Nanobody design against bacterial dihydrofolate reductase

Target, bacterial dihydrofolate reductase: MIGLIVARSKNNVIGKNGNIPWKIKGEQKQFRELTTGNVVIMGRKSYEEIGHPLPNRMNIVVSTTTEYQGDNLVSVKSLEDALLLAKGRDVYISGGYGLFKEALQIVDKMYITEVDLNIEDGDTFFPEFDINDFEVLIGETLGEEVKYTRTFYVRKNELSRFWI

Starting nanobody, numbered sequentially like the target: QVQLVESGGGLVQAGGSLRLSCAASESISRFYTVGWFRQAPGPEREFVATISIGDGLKYYRNSVKGRFTISRDNAKNTVYLQMNNMKPEDTAVYYCAAAPSGLSPYEGDYDYWGQGTQVTVSS

Predicted structure:
Amino acid sequence: MIGLIVARSKNNVIGKNGNIPWKIKGEQKQFRELTTGNVVIMGRKSYEEIGHPLPNRMNIVVSTTTEYQGDNLVSVKSLEDALLLAKGRDVYISGGYGLFKEALQIVDKMYITEVDLNIEDGDTFFPEFDINDFEVLIGETLGEEVKYTRTFYVRKNELSRFWI
Amino acid sequence: QVQLVESGGGLVQAGGSLRLSCAASESISRFYTVGWFRQAPGPEREFVATISIGDGLKYYRNSVKGRFTISRDNAKNTVYLQMNNMKPEDTAVYYCAAAPSGLSPYEGDYDYWGQGTQVTVSS
Repeated sequence: MIGLIVARSKNNVIGKNGNIPWKIKGEQKQFRELTTGNVVIMGRKSYEEIGHPLPNRMNIVVSTTTEYQGDNLVSVKSLEDALLLAKGRDVYISGGYGLFKEALQIVDKMYITEVDLNIEDGDTFFPEFDINDFEVLIGETLGEEVKYTRTFYVRKNELSRFWI
Repeated sequence: QVQLVESGGGLVQAGGSLRLSCAASESISRFYTVGWFRQAPGPEREFVATISIGDGLKYYRNSVKGRFTISRDNAKNTVYLQMNNMKPEDTAVYYCAAAPSGLSPYEGDYDYWGQGTQVTVSS
């Protein structure tokens, strides 16, 4: 299974000055629960912003410039190589923009947190995708100071697209 | 073998309300999610709502969000669908379904099914 995990604002912002421009109590819980024991695939810039491999999961960093190696940490030069290395495992693509753009063509599932904020001067946005390629489950609106909604996308198979 | 039994279907006027119940023969805590699908004449079963049993998080089809509420009572091994502000488009046979492994809007990922209950919304 190839998954994608992201949080975005109402105006589609996923980053500002190399950081996530909101704080939500418990925001990381879904990410941790989905990815623990599985594979996380991220771009070099996203990995360097975290600064360390995430514990209790396989970290694959996609980079053409910098190599990484360590406990539960490896680098590859492309998303295709990352997916080949993780063959037979559940994988979660966690950013950034370039990796999301490539992944949108192949992901089976997306876990998108819709944050109820408009972010001024955001510099990184989630790529466009055809919502009609997916069935969508919409969670409750949660949160205290910052409201958010968990949304789950599952890609339609080819047979579903030829319904009579 | 796990059995799911729906109840609470019937005839309602547009704008009205119904509450569906799904009673399980075993503890619902053995499932990852329990939810509702519906089938109008013709196409396949359509996802309506599901509740993740472990954390109680609720998920809805967009067309019912804000009108329908899924809930559970673990002590009674029962999942409910409260349907408010009903529309003729909500007319269908409603099925309770359970999945042991993960969250999904796809009927093929649900291993346990009830026999269905008819809901009819008159215009």

All structures and binding outcomes here are computer predictions, not measurements.

Step 1. According to the prediction, L103F/Y106V makes the binder far worse at holding the target. Originally, these CDR3 residues rest against target F152 and V154, respectively. With one enlarged and the other shortened, the model finds no reliable binding arrangement, and the pair alone cannot show which is responsible. The starting design remains the running best.

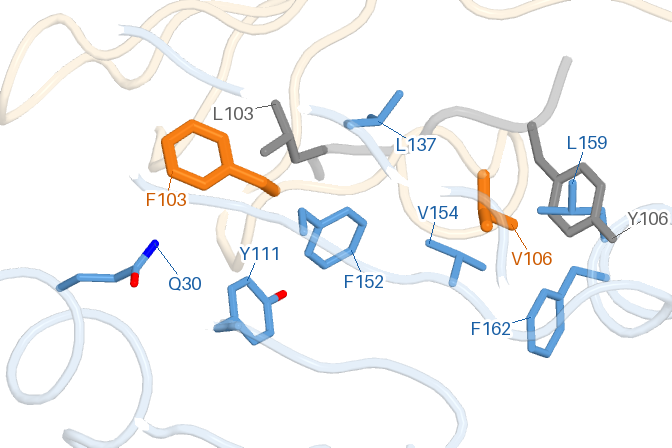
L103F/Y106V near target Y111, L137, F152 and V154, with old side chains gray, new ones orange and target residues blue. Each close-up shows one of several predicted models, with close polar atoms joined by dashes; a bond that most other predictions lack is treated as absent in the text.

Step 2. S52I leaves the nanobody a stronger binder in the model. Neither serine nor isoleucine at this CDR2 position touches the target consistently, so the contacts do not explain the gain. S52I is carried forward.

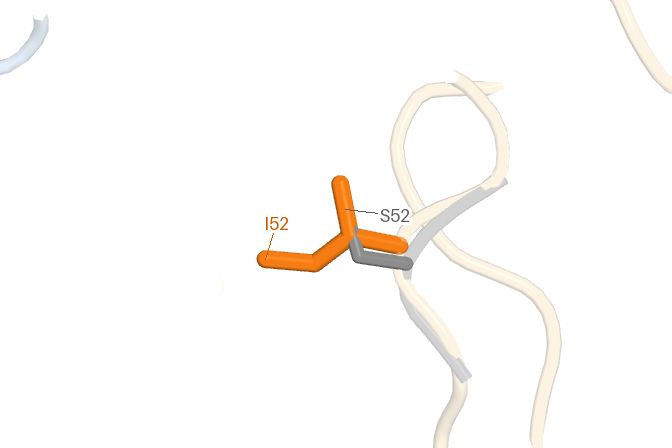
S52I, with no target residue close enough to draw.

Step 3. Flagging Y59E: predicted to be far looser than the running best. In CDR2, Y59 lies against target L137, G139 and R150, whereas the glutamate variant has no dependable pose. The nearby arginine might seem to invite an acid, but burying charge against leucine and losing the ring probably cost more. Y59 stays.

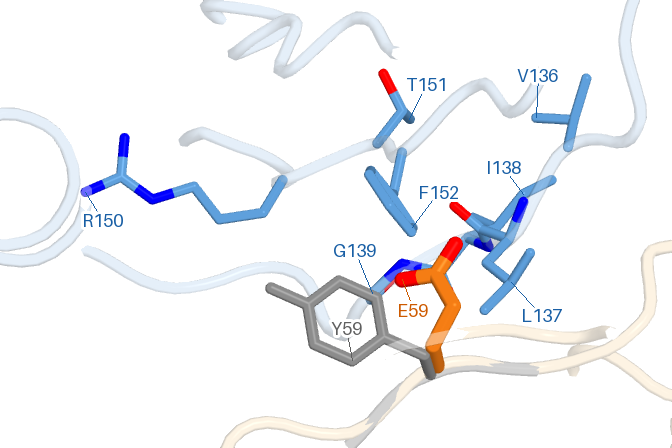
Y59E laid onto the earlier pose, near target L137, G139 and R150.

Step 4. By the prediction, Y59F makes the binder about equally good at holding the target. Phenylalanine still covers target L137 and G139, suggesting that the ring matters more than the hydroxyl here. Contact with target R150 disappears, but so does a potentially repulsive approach between binder D55 and target E33. The running best keeps tyrosine.

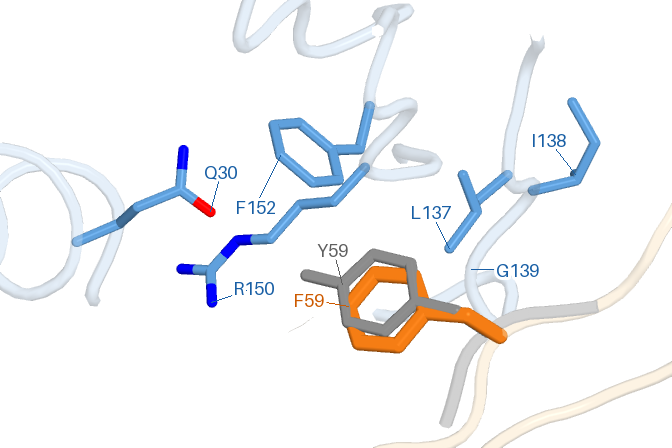
Y59F near target L137, G139 and R150.

Step 5. Y59N/Y106S leaves the nanobody a much weaker predicted binder. Besides the packing at Y59, it gives up Y106, which in the running best touches target E135 and V154 and hydrogen-bonds to the backbone of target R155. No convincing complex emerges, plausibly because two small polar residues cannot cover the same surface. Both substitutions are dropped.

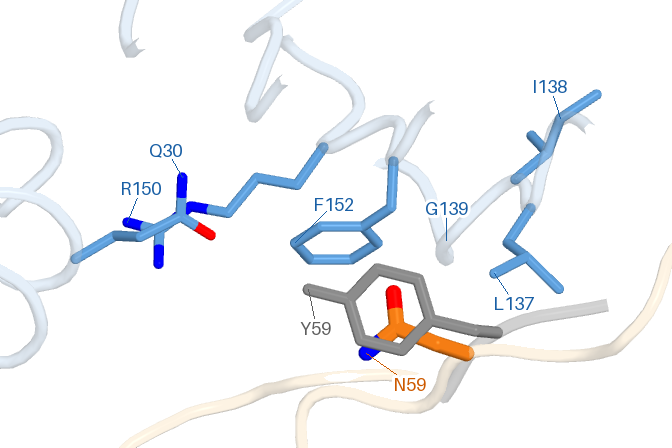
Y59N near target L137, G139 and R150.

Step 6. Flagging Y59G/D109E: expected to be much looser than the running best. Glycine removes the side chain that covers target L137, G139 and R150, and the model cannot place the binder reliably. Binder D109, in CDR3, has no lasting target contact at this stage, making the lost ring the likelier but unproven cause. Neither is kept.

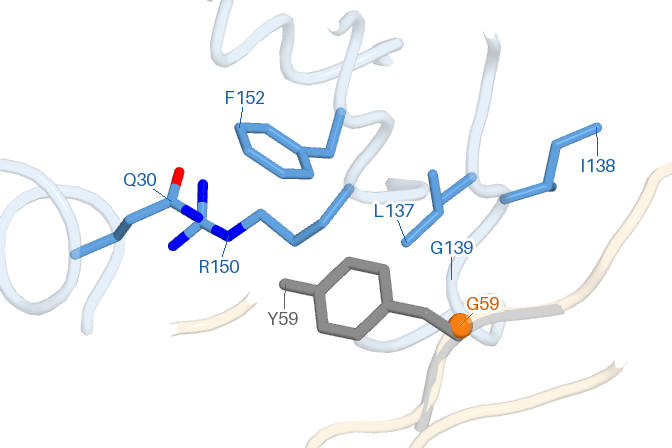
Y59G laid onto the earlier pose, near target L137, G139 and R150.

Step 7. According to the prediction, Y59D makes the binder far worse at holding the target. Like glutamate, aspartate yields no trustworthy pose. A short, charged side chain seems a poor replacement for a ring lying across target L137 and G139. Y59 is retained.

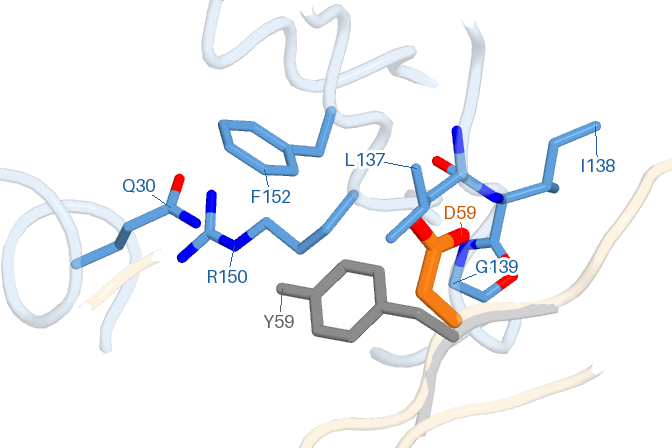
Y59D laid onto the earlier pose, near target L137, G139 and R150.

Step 8. K58H/G108K leaves the nanobody a weaker binder by calculation. In CDR2, K58 touches target E140 and shares a backbone-to-backbone hydrogen bond with it. Histidine still touches and hydrogen-bonds to E140, but that backbone pairing is gone. CDR3 position 108 makes no regular contact before or after. The loss cannot be assigned to either substitution, and both are discarded.

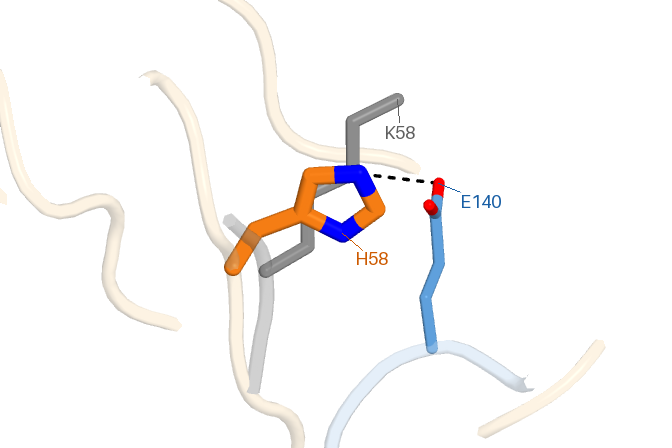
K58H beside target E140.

Step 9. Flagging L103F: predicted to be looser than the running best. Phenylalanine meets the same target residues as leucine, L137 and F152, so its extra bulk gains no new partner and may fit less comfortably. The loss is milder than in step 1, hinting that Y106V also contributed there, although that design lacked S52I. L103 stays.

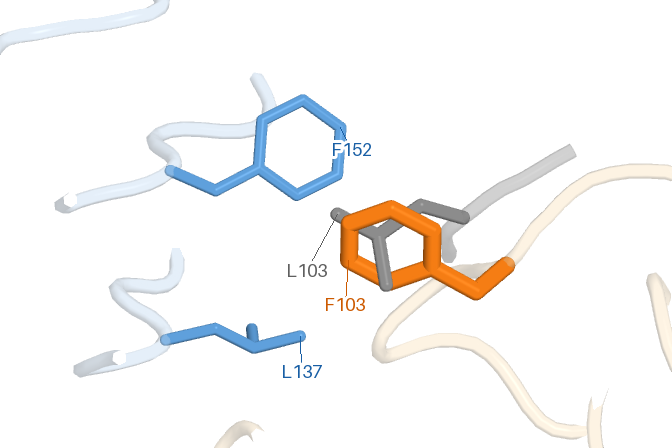
L103F against target L137 and F152.

Step 10. In the prediction, P105T/Y106F makes the binder better at holding the target. In CDR3, threonine keeps proline's contacts with target L137 and V154, and adds packing and a hydrogen bond to target E135, a bond proline cannot donate. F106 stays on target V154 but loses tyrosine's E135 contact and R155 backbone bond. The pose also shifts: binder Y32 reaches target L34, binder L57 meets target L142, and the binder's G54 backbone bonds to target K29. Meanwhile, binder K58 stops packing on target E140, and binder Y60 and N62 lose their backbone bond and packing, respectively, with target I138. With so much moving, neither substitution earns sole credit. Both are carried forward.

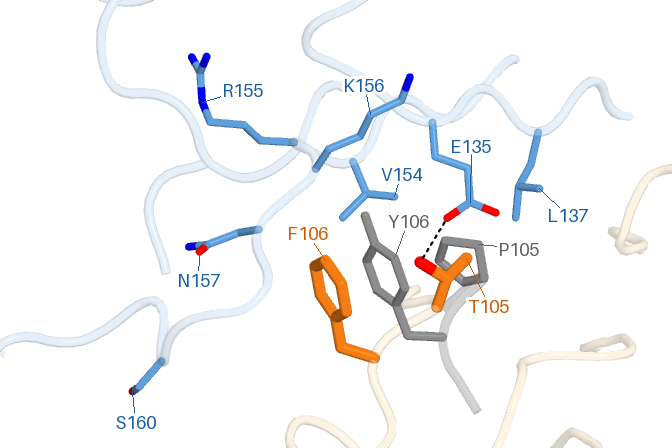
P105T/Y106F near target E135, L137, V154 and R155.

Step 11. D109E leaves the nanobody a weaker predicted binder. Binder D109 now forms a salt bridge with target K109. Glutamate preserves the bridge but also comes close to target E158, so its extra length probably introduces repulsion. Aspartate is kept.

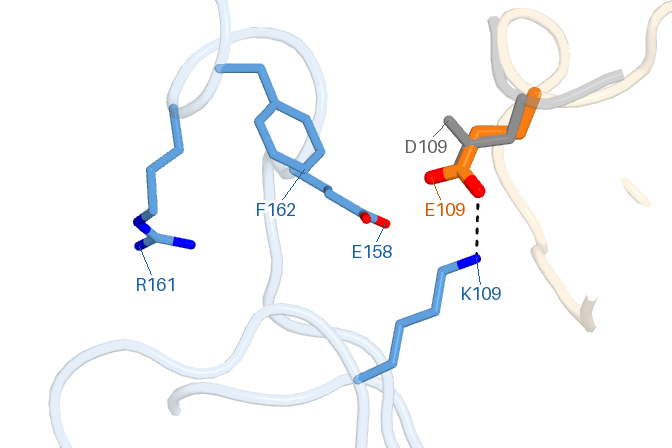
Binder D109E near target K109 and E158.

Step 12. Flagging E107P: expected to be tighter than the running best. Neither residue makes a persistent target contact, so the interface offers no direct explanation. Proline might stiffen CDR3 in a useful shape, or removing the negative charge might help. E107P joins the running best.

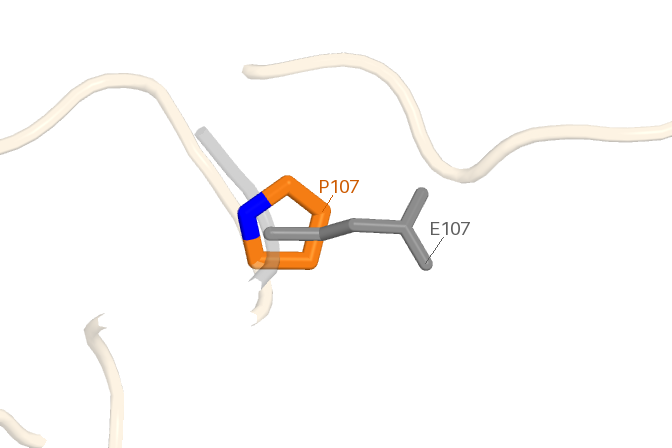
E107P, with no target residue near enough to show.

Step 13. According to the prediction, Y32F/Y59I makes the binder much worse at holding the target. Y32, in CDR1, sits against target E33 and L34. Y59 now spans target L137, I138, G139 and R150 and hydrogen-bonds to the R150 backbone. The variant has no reliable pose. Isoleucine is hydrophobic but supplies neither a flat ring nor a hydroxyl, which may matter, though Y32F could share the blame. Both tyrosines stay.

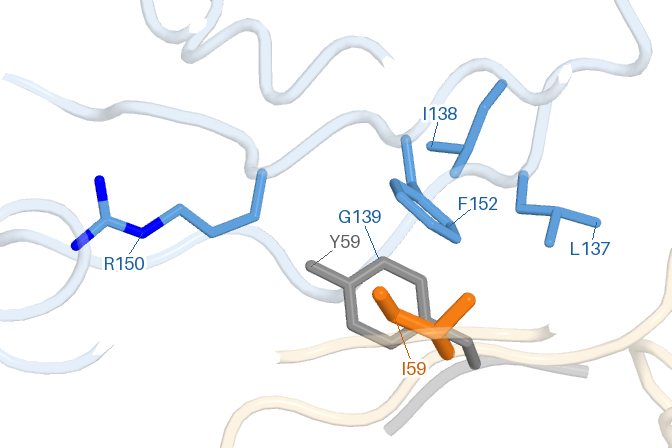
Y59I near target L137, I138, G139 and R150.

Step 14. L103W leaves the nanobody a far weaker binder in the model. L103 now nestles against target Y111 and F152, with its backbone hydrogen-bonded to target K109 and Y111. Tryptophan gives no credible complex. Together with L103F, this suggests a snug site where larger side chains are increasingly disruptive. Leucine is retained.

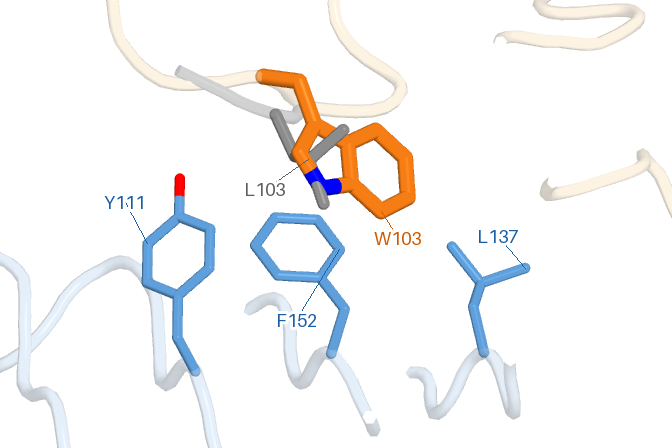
L103W near target Y111, L137 and F152.

Step 15. Flagging Y32F: predicted to be looser than the running best. The ring still touches target L34 but no longer E33, and binder Y59 loses its packing against target R150. The hydroxyl therefore seems to help seat the binder. The loss is smaller than in step 13, implying that Y59I added to the damage there. Y32 stays.

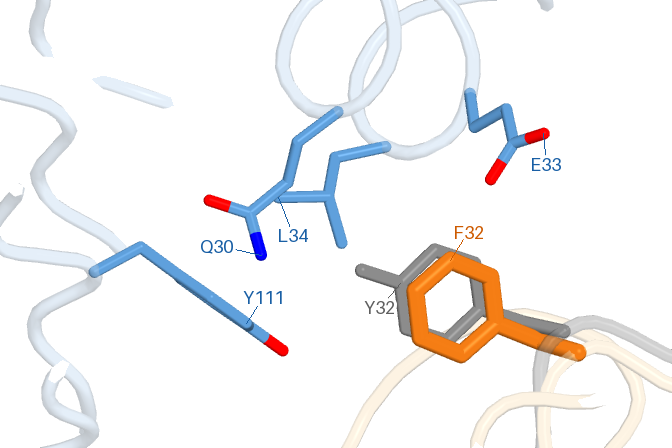
Y32F near target E33 and L34.

Step 16. By the prediction, K58H/F106I makes the binder no better or worse at holding the target. K58 only grazes target G139 and E140, whereas histidine packs against E140 and hydrogen-bonds to it. I106 keeps phenylalanine's contact with target V154, but binder T105 loses its own. Gains and losses may cancel, or both substitutions may be neutral. Neither is adopted.

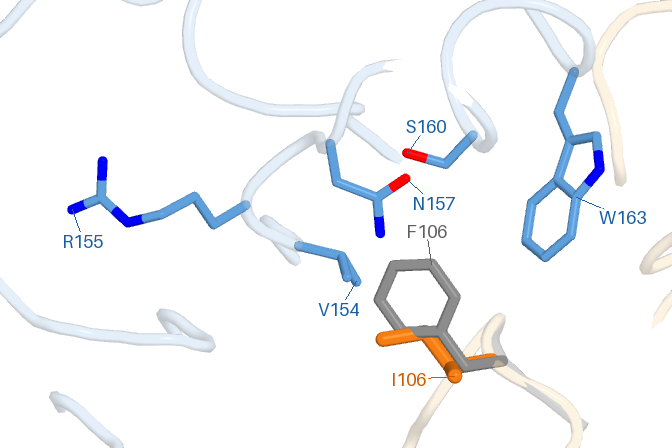
F106I near target V154 and R155.

The best design overall comes from step 12 and carries S52I/P105T/Y106F/E107P. It has a confidently modelled interface and is predicted to bind far better than the start.

Final sequence: QVQLVESGGGLVQAGGSLRLSCAASESISRFYTVGWFRQAPGPEREFVATIIIGDGLKYYRNSVKGRFTISRDNAKNTVYLQMNNMKPEDTAVYYCAAAPSGLSTFPGDYDYWGQGTQVTVSS

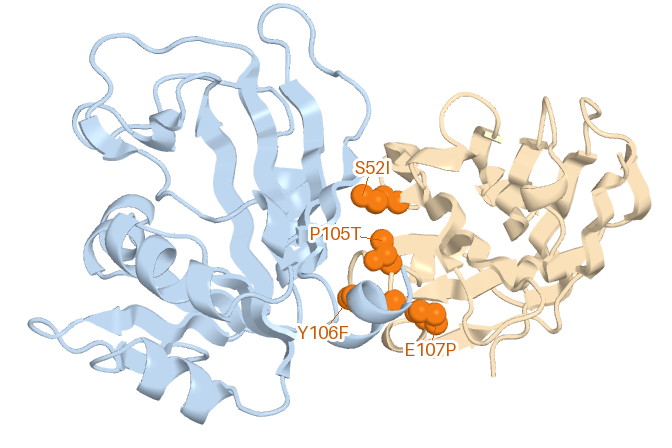
The final complex, with the target pale blue, the binder pale orange and side chains that differ from the start as orange spheres.

For this target, the predictions favor covering the hydrophobic strand residues L137, F152 and V154, with polar contacts around them. Binder position 59 needs an aromatic ring over target L137 and G139. Tyrosine also bonds to the target R150 backbone, while phenylalanine is comparable in the earlier pose. At binder position 103, leucine suits target Y111 and F152. Binder T105 offers a hydrogen bond to target E135, and F106 covers target V154, where isoleucine also appears tolerable alongside K58H.

At the edges, the predictions favor binder Y32 against the target helix at E33 and L34, and the short binder D109 opposite target K109. They also favor binder I52 and P107, although neither holds a steady contact. They argue against acidic or other non-aromatic replacements for binder Y59, aromatic bulk at 103, removing the hydroxyl at 32, and lengthening the acid at 109 toward target E158.